# Reading an antibody interface on a bacterial addiction module antitoxin

The target is a bacterial protein annotated as an addiction module antitoxin, and the binder is an antibody Fv. The site combines a loop near the target's N-terminus, the strand that follows it, and neighbouring helices with both hydrophobic and charged side chains.

Target sequence: MTKDEPSIVAVVVTSSFKRELKDLKKRYPSIRVDLEPTIKQLEAGETPGDQISGTGYTVYKVRISNRDAKRGKSGGYRVIYYICTPLKVLLVALYSKSDRSDIPADEVKELIQQANKELETENS

Starting Fv: VH: QVQLVQSGAEVKKPGASVKVSCKGSGYTFSLHKTHWVRQAPGQRLEWIGEIHPFFEITRYNQKFKGRVTLTVDISASTAYMELSSLRSEDTAVYYCARGYQFNPARDIWGQGTLVTVSS VL: DVVMTQSPLSLPVTPGEPASISCRSSQSPPYPYLLLLLNWYLQKPGQSPQLLIYGLSNRASGVPDRFSGSGSGTDFTLKISRVEAEDVGVYYCMQLMQIPRTFGQGTKVEIK

The two are predicted to dock like this:
């Protein structure tokens, strides 16, 4: 249980995710605390959420509660992440349900392609 | 070029605290975990903890829980390790290292910071 | 904690001869792909550690091909096919599968 605490998967933040988190933090200052349990699950090799089909990639959408959401607002977060390798996960999208209901599979595919290109540039 | 430059050697008395800095350059600091490892004279390497700079998620070796704090300043591309309630057995060289996770073929270590704890 | 046990702890070598260092973990990883999170480091005299082998068997950038890593289950091996004088130092295995990350005791390789 607690003595077997794996943290083996790299969780990589893409530029798209950085921009979206910066914007959401202006409204929801606790966003990093809300995301933390999910980041830890990903680092342990867990794959929370539901798989998105139609992209050609292994990609998931996970729903995360928003502690800063007010009564009368829809505010839960959605994180889209892509399993690049068994040991590397890319966070490719972040949005509030109050801003957007869903992301189409073709847009997710484009975000993943951009993220892979960014990583190739950083590695070279 | 990628490098990690640590703050200079420190001499401390038992019960004091020390804060070691680790400035990264030549890479995107927010994409890489920073690990902290120490080595007492004649002893093996000992992992202290790690921090994810973007989320500021920390993980600590339980041996040091309650005495060690890892922080980052992303704007300065600098990681910090603070160790409190120092004892003579904390005398060691303290290293920061960029983790293997983003580019495992290029693991980079700082030059080390000697911390001496003596009365 | 996962205990990493190295053998031998001291390894005097003659240049040009092969060398072999063993590392054993106190726990099996829960899945086979997690074995790939075993690294080898060399700490040359007066220097910081440097990565030699990552993920069991992959050489780090700039590491000569005389270094190779292998293993399965709880048993891991670093081999040097022909030892050179520049290879002296202390070799450490490290597991990154669990928190805390842990190192072996080190194997001191020196010219006899």
């Amino acid at each position: 249980m607690t003595k077997d605490e794996p943290s083996i998967v790299a969780v990589v933040v893409t530029s798209s995710f950085k921009r979206e988190l910066k914007d959401l933090k202006k409204r929801y200052p606790s966003i990093r605390v809300d995301l933390e349990p999910t980041i830890k699950q990903l680092e342990a090799g867990e794959t929370p959420g539901d798989q998105i089909s139609g992209t050609g990639y292994t990609v998931y959408k996970v729903r995360i509660s928003n502690r800063d959401a007010k009564r009368g607002k829809s505010g839960g977060y959605r994180v889209i992440y892509y399993i690049c390798t068994p040991l590397k996960v890319l966070l490719v999208a972040l949005y509030s349900k109050s801003d957007r209901s869903d992301i189409p599979a073709d847009e997710v595919k484009e975000l993943i392609q951009q993220a892979n290109k960014e990583l190739e540039t950083e590695n070279s | 070029q990628v490098q990690l430059v640590q703050s200079g050697a420190e001499v401390k008395k038992p019960g004091a605290s020390v804060k070691v800095s680790c400035k990264g350059s030549g890479y995107t600091f927010s994409l890489h975990k920073t690990h902290w490892v120490r080595q007492a004279p004649g002893q093996r390497l000992e992992w202290i903890g790690e921090i994810h700079p973007f989320f500021e998620i920390t993980r600590y070796n339980q041996k040091f829980k309650g005495r060690v704090t890892l922080t980052v300043d992303i704007s300065a591309s600098t990681a910090y390790m603070e160790l409190s309630s120092l004892r003579s057995e904390d005398t060691a060289v303290y290293y920061c290292a960029r983790g293997y996770q983003f580019n495992p073929a290029r693991d980079i270590w700082g030059q080390g910071t000697l911390v001496t704890v003596s009365s | 904690d996962v205990v990493m046990t190295q053998s031998p702890l001291s390894l005097p070598v003659t240049p040009g001869e092969p060398a072999s260092i063993s590392c054993r973990s106190s726990q099996s990883p829960p899945y086979p792909y997690l074995l790939l999170l075993l690294n080898w480091y060399l700490q040359k005299p007066g220097q910081s550690p440097q990565l030699l082998i990552y993920g069991l068997s992959n050489r780090a950038s700039g590491v000569p091909d005389r270094f190779s890593g292998s293993g399965s289950g709880t048993d891991f091996t670093l081999k040097i096919s022909r030892v050179e004088a520049e290879d002296v130092g202390v070799y450490y295995c490290m597991q990154l599968m669990q928190i805390p990350r842990t190192f072996g005791q080190g194997t001191k390789v020196e010219i006899k």

Binding is judged here by scoring predicted structures, so neither the structures nor the outcomes are measured. Numbering runs sequentially along each chain rather than following an antibody scheme. Binder residues carry a VH or VL label, and unlabelled residues belong to the target. Each mutant is compared with the parent sequence, meaning the best design up to that point.

## The polar edge around target S7 and E43

The first mutant combines VH R59T with VL R101I. In the parent sequence, VH R59 forms salt bridges with E5 and E43, and both arginines lie against S7 and hydrogen-bond to it.

Computed binding goes down, and neither change is kept. Neither replacement holds a steady target contact, and VL I99 loses its backbone hydrogen bond to E5. VH K33 and VH E50 pick up bonds to S7, but the latter also sits near the like-charged E43. Losing the arginines' polar network probably explains the drop, though their shares cannot be separated.

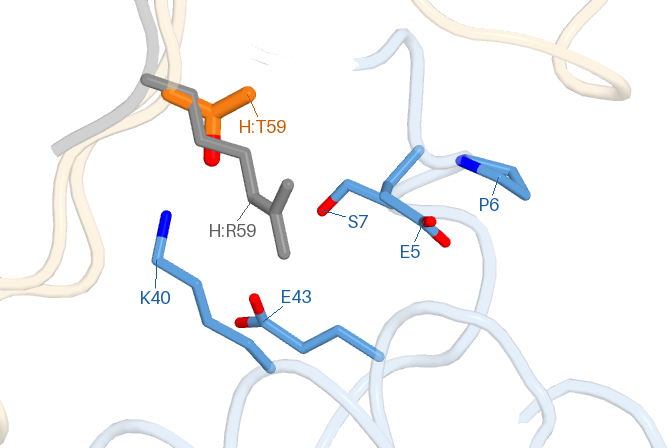
VH R59T near target E5, S7 and E43, with the old side chain in gray, the new one in orange and target residues in blue. Here and below, any dashes link polar atoms that lie close in one sampled model; the discussion ignores those that don't recur across predictions.

Next, VH R59H replaces the same salt-bridging arginine, while VL L34I alters a leucine resting on I8. Predicted affinity is about level, so the parent sequence stays. The histidine hydrogen-bonds to E43, the isoleucine still meets I8, and VL Y31 joins it there. These contacts plausibly make up for the missing salt bridges.

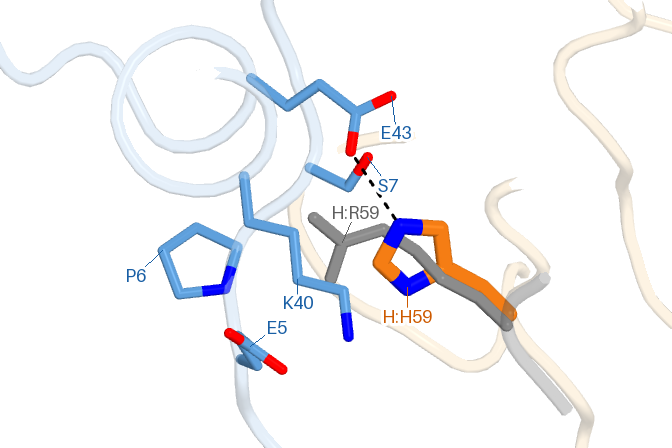
VH R59H with target E5, S7, K40 and E43.

## CDR-H3 along the target strand

VH Q101R changes a glutamine that only grazes V9, A10 and K88. The mutant scores below the parent sequence and is dropped. The arginine gains a hydrogen bond to the S7 backbone, so the contacts do not explain the loss.

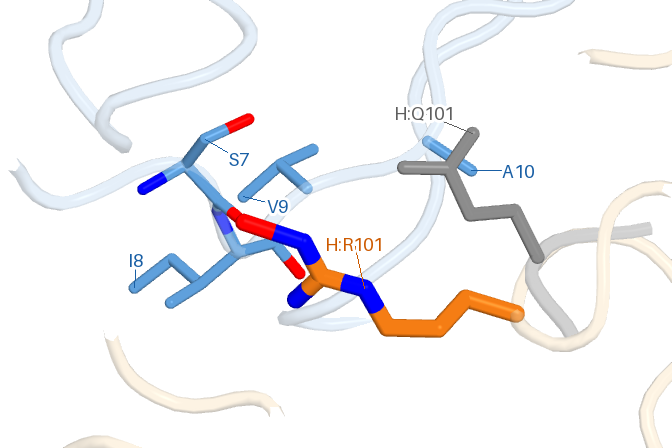
VH Q101R beside target S7, I8, V9 and A10.

Another mutant pairs VH Q101R with VH N103T, at an asparagine in marginal contact with N123. The modelled interface deteriorates, and both changes are left behind. Here the arginine forms a salt bridge with E122 but approaches the positive K88. The threonine finds no lasting partner, and VH H52 loses its hydrogen bond to the V11 backbone. Since both arginine mutants fare worse, a long cation may suit this position poorly.

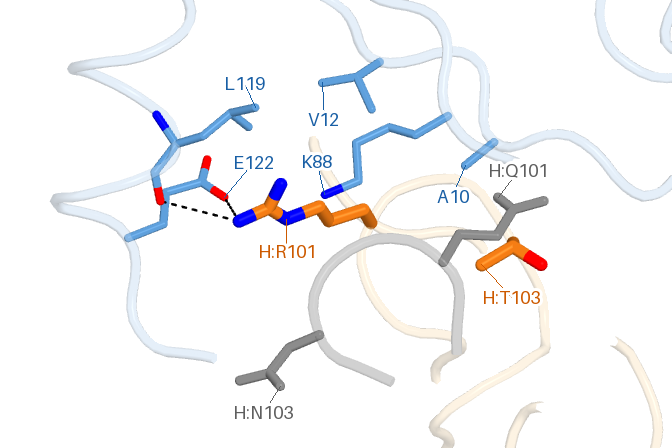
VH Q101R and VH N103T near target K88, L119 and E122, with the old binder laid onto the new pose.

## CDR-H2 across the hydrophobic patch and its rim

VH F55Y adds a hydroxyl to a ring nestled among V13, F17, I39 and L91. Computed binding hardly moves, and the phenylalanine stays. The tyrosine keeps much of the packing and bonds to the V11 backbone, while VH E56 gains a salt bridge with R32. However, VH H52 loses its own bond to V11, and VH R59 its bond to S7. This looks like an even trade.

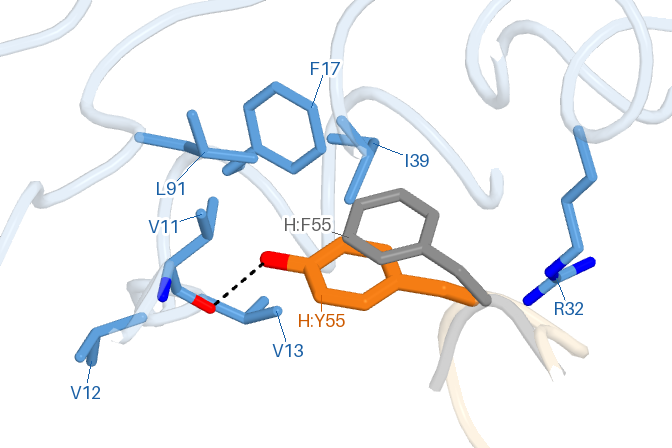
VH F55Y among target V11, V13, F17, I39 and L91.

VH R59H now comes alone, replacing the arginine that pairs with E5 and E43. It scores about the same as the parent sequence and is not adopted. The histidine lies against S7 and hydrogen-bonds to E43. VH K33 and VH E50 gain bonds to S7 as some VL contacts disappear. A hydrogen bond to E43 thus seems adequate here, and the earlier VL L34I was probably close to neutral too.

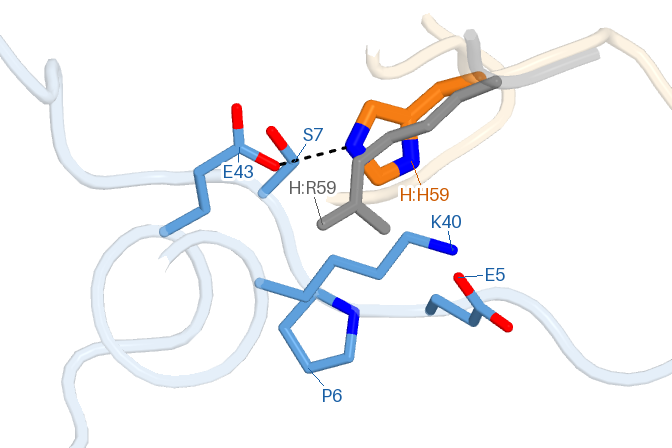
VH R59H beside target E5, P6, S7 and E43.

VH I57R and VL L34M change two aliphatic residues, the first lying across E36, I39 and K40 and the second against I8. Predicted affinity falls sharply, and the pair is discarded. No reliable bound arrangement emerges, so new contacts cannot be read. Arginine might disrupt the packing on I39 and repel K40, despite the nearby E36, but the methionine could also contribute.

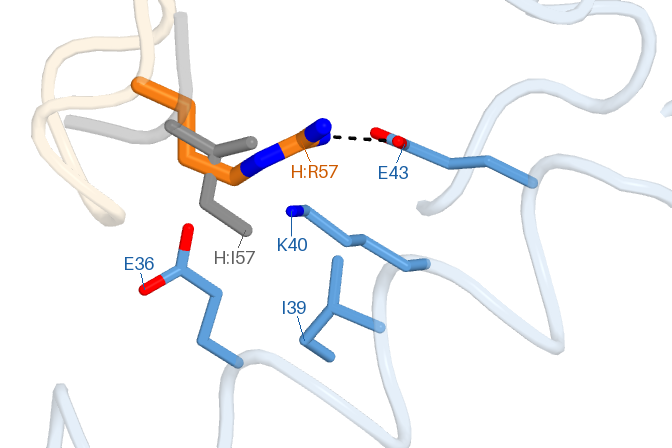
VH I57R with target E36, I39, K40 and E43.

VH F54Y and VH F55Y put hydroxyls on adjacent rings in the hydrophobic patch. VH F54 contacts V13, F17, K18 and L21, and its backbone hydrogen-bonds to R32. This mutant is expected to be a much weaker binder and is not kept. Its placement on the target is uncertain. Because VH F55Y alone is tolerated, suspicion falls on VH F54Y or the combination, perhaps because burying a hydroxyl without a partner is costly.

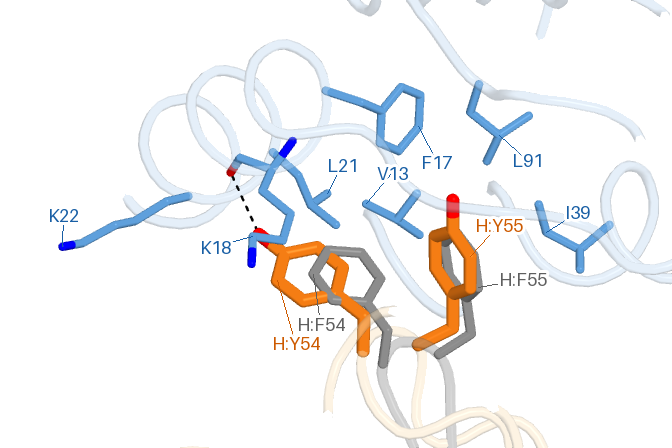
VH F54Y and VH F55Y near target V13, F17, K18, L21 and I39.

VH F54L puts a smaller hydrophobe in place of that same ring, and comes with VH P104Q, at a CDR-H3 proline with no consistent target contact. Computed binding goes up, and both changes enter the parent sequence.

The leucine retains V13, L21 and the backbone bond to R32, while the glutamine makes no steady contact. Elsewhere, VH L31 reaches K18, VH E56 forms a salt bridge with R32, and VH Q101 bonds to S7, although VH H52 lets go of V11. Either the smaller side chain or release of proline's backbone constraint could let the loops settle differently.

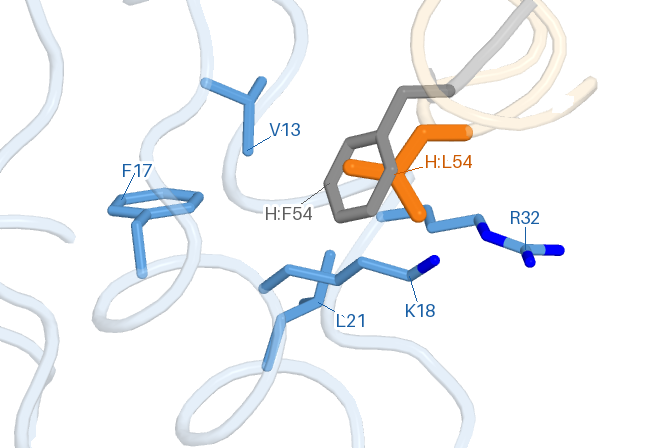
VH F54L with target V13, F17, K18, L21 and R32.

## VH contacts from target V11 to E43

VH L31V shortens a leucine that now touches V13 and K18, and VH E50T removes a negative charge close to E43. The mutant scores far below the parent sequence and is set aside. The prediction gives no dependable binding geometry. Valine may be too short for the packing, or the glutamate may support nearby binder side chains despite its apparent repulsion from the target.

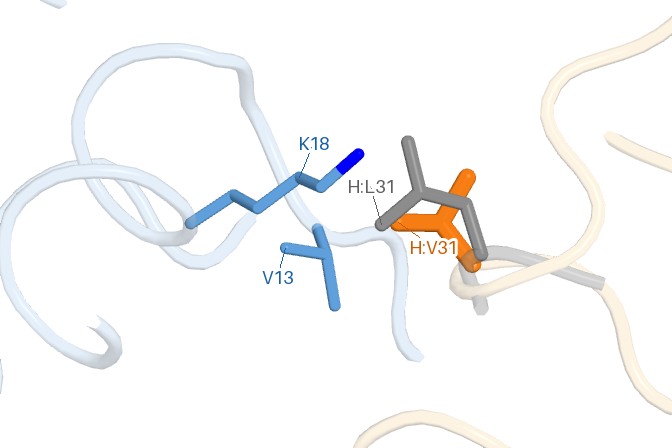
VH L31V beside target V13 and K18.

VH H52Y replaces a histidine that by now only brushes V13. Predicted affinity rises, and the tyrosine is carried forward. It hydrogen-bonds to the V11 backbone, as the histidine does in the starting design. The longer side chain probably reaches the strand more easily in the current arrangement, and with no accompanying change, the credit belongs to this position.

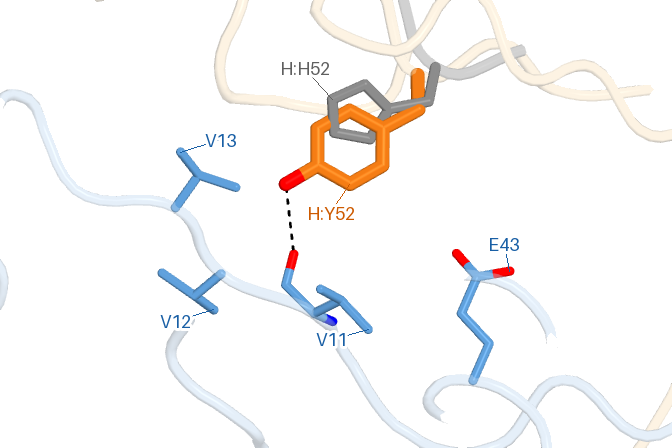
VH H52Y near target V11, V12, V13 and E43.

VH R59P comes together with VH N103Q. The arginine pairs with E5 and E43 and leans on S7 and K40, whereas the asparagine has no regular partner. The modelled interface deteriorates badly, so the parent sequence stands.

The glutamine reaches K88, but the proline holds no target contact and VH F55 loses its contact with L35. Proline cannot donate a hydrogen bond to E43 as arginine and histidine can, and it may distort the binder's strand. That makes it the likelier cause, though it is not isolated here.

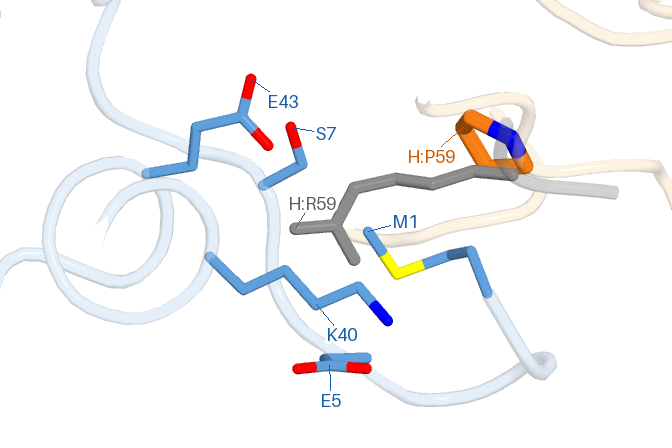
VH R59P with target E5, S7, K40 and E43.

VH K33Y replaces a lysine salt-bridged to E43, and VL M97Y replaces a methionine that skims I8. Computed binding goes down steeply, and neither is retained. VH Y33 lies against E43 and hydrogen-bonds to it, while VL Y97 only lightly meets P6 and I8. VH F102 gains packing on V9 and A10, but VH F55 loses F17. The missing charge pair, the added bulk or both could be responsible.

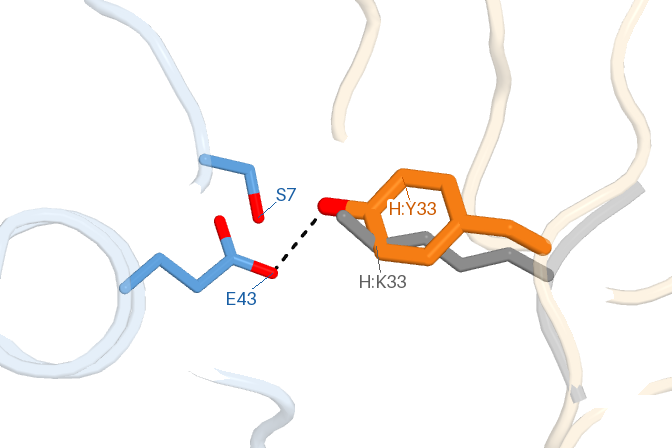
VH K33Y beside target S7 and E43.

VH L54F restores the original ring where leucine contacts V13 and L21. Predicted affinity is essentially unchanged, so leucine remains. The ring adds F17, K18 and a backbone bond to R32, while VH F55 loses L35 and VH E56 no longer rests on R32. Both hydrophobes appear to fit. This hints that VH P104Q drives the earlier gain, although the background now also includes VH Y52.

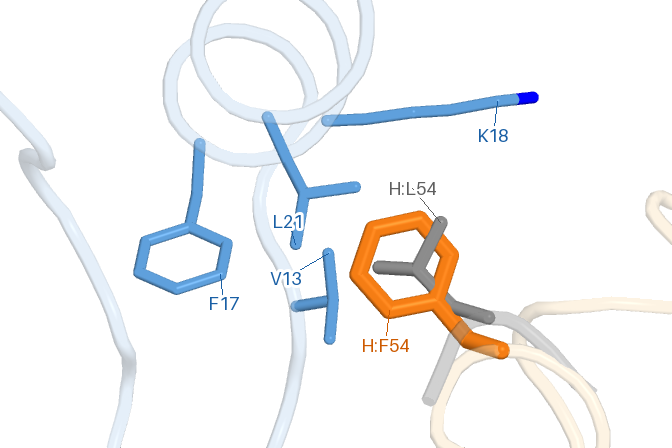
VH L54F among target V13, F17, K18 and L21.

## CDR-H3 and CDR-L1 near target I8 and L87

VH R106L replaces an arginine with no stable target contact, and VL L36I changes a leucine lying against L87. The modelled interface improves, and both changes are kept.

The Fv shifts on the target. VH L106 makes no steady contact and VL I36 only grazes I8, but VH F102 now packs against L119 and E122, and VH Q104 bonds to the I8 backbone. Some packing on K18, S7 and L87 is lost. The benefit is probably indirect, through loop positioning, and cannot be assigned to either change alone.

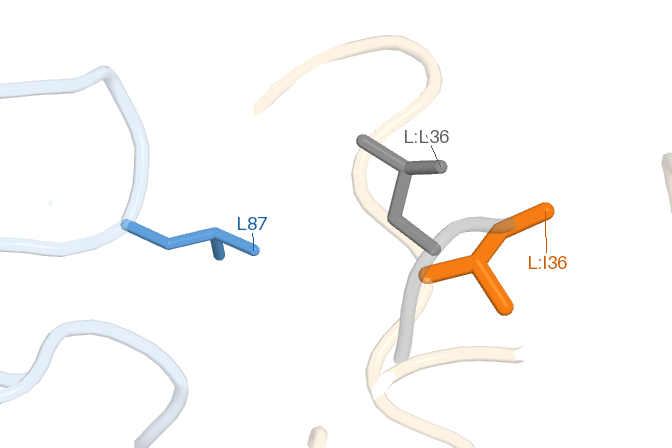
VL L36I next to target L87.

## The assembled interface

The best design overall carries VH H52Y, VH F54L, VH P104Q, VH R106L and VL L36I. It is expected to be a much stronger binder than the start, and its interface is predicted with confidence.

Best Fv: VH: QVQLVQSGAEVKKPGASVKVSCKGSGYTFSLHKTHWVRQAPGQRLEWIGEIYPLFEITRYNQKFKGRVTLTVDISASTAYMELSSLRSEDTAVYYCARGYQFNQALDIWGQGTLVTVSS VL: DVVMTQSPLSLPVTPGEPASISCRSSQSPPYPYLLILLNWYLQKPGQSPQLLIYGLSNRASGVPDRFSGSGSGTDFTLKISRVEAEDVGVYYCMQLMQIPRTFGQGTKVEIK

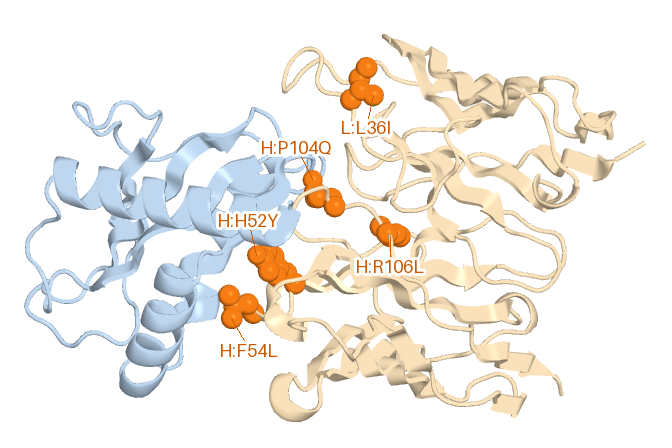
The whole final complex, with the target in pale blue, the binder in pale orange and side chains that differ from the start as orange spheres.

The predictions favor a hydrophobic CDR-H2 over V13, F17, L21 and I39: leucine or phenylalanine at VH 54, phenylalanine or tyrosine at VH 55, and isoleucine at VH 57. VH L31 adds packing on V13, VH F102 covers V12, L119 and E122, and VL L35 and VL L37 meet the loops carrying L87 and I8.

Around that packing, they favor polar groups with specific partners. VH Y52 and VH Q104 reach the target backbone at V11 and I8. E43 is met by VH K33 and by arginine or histidine at VH 59, while VL R101 and the CDR-L3 backbone hold the stretch from E5 to S7.

They disfavor arginine at VH 101 and paired tyrosines at VH 54 and VH 55. On the less specific evidence of double changes, also avoid threonine or proline at VH 59, arginine at VH 57, isoleucine at VL 101, tyrosines at VH 33 and VL 97, and VH L31V with VH E50T.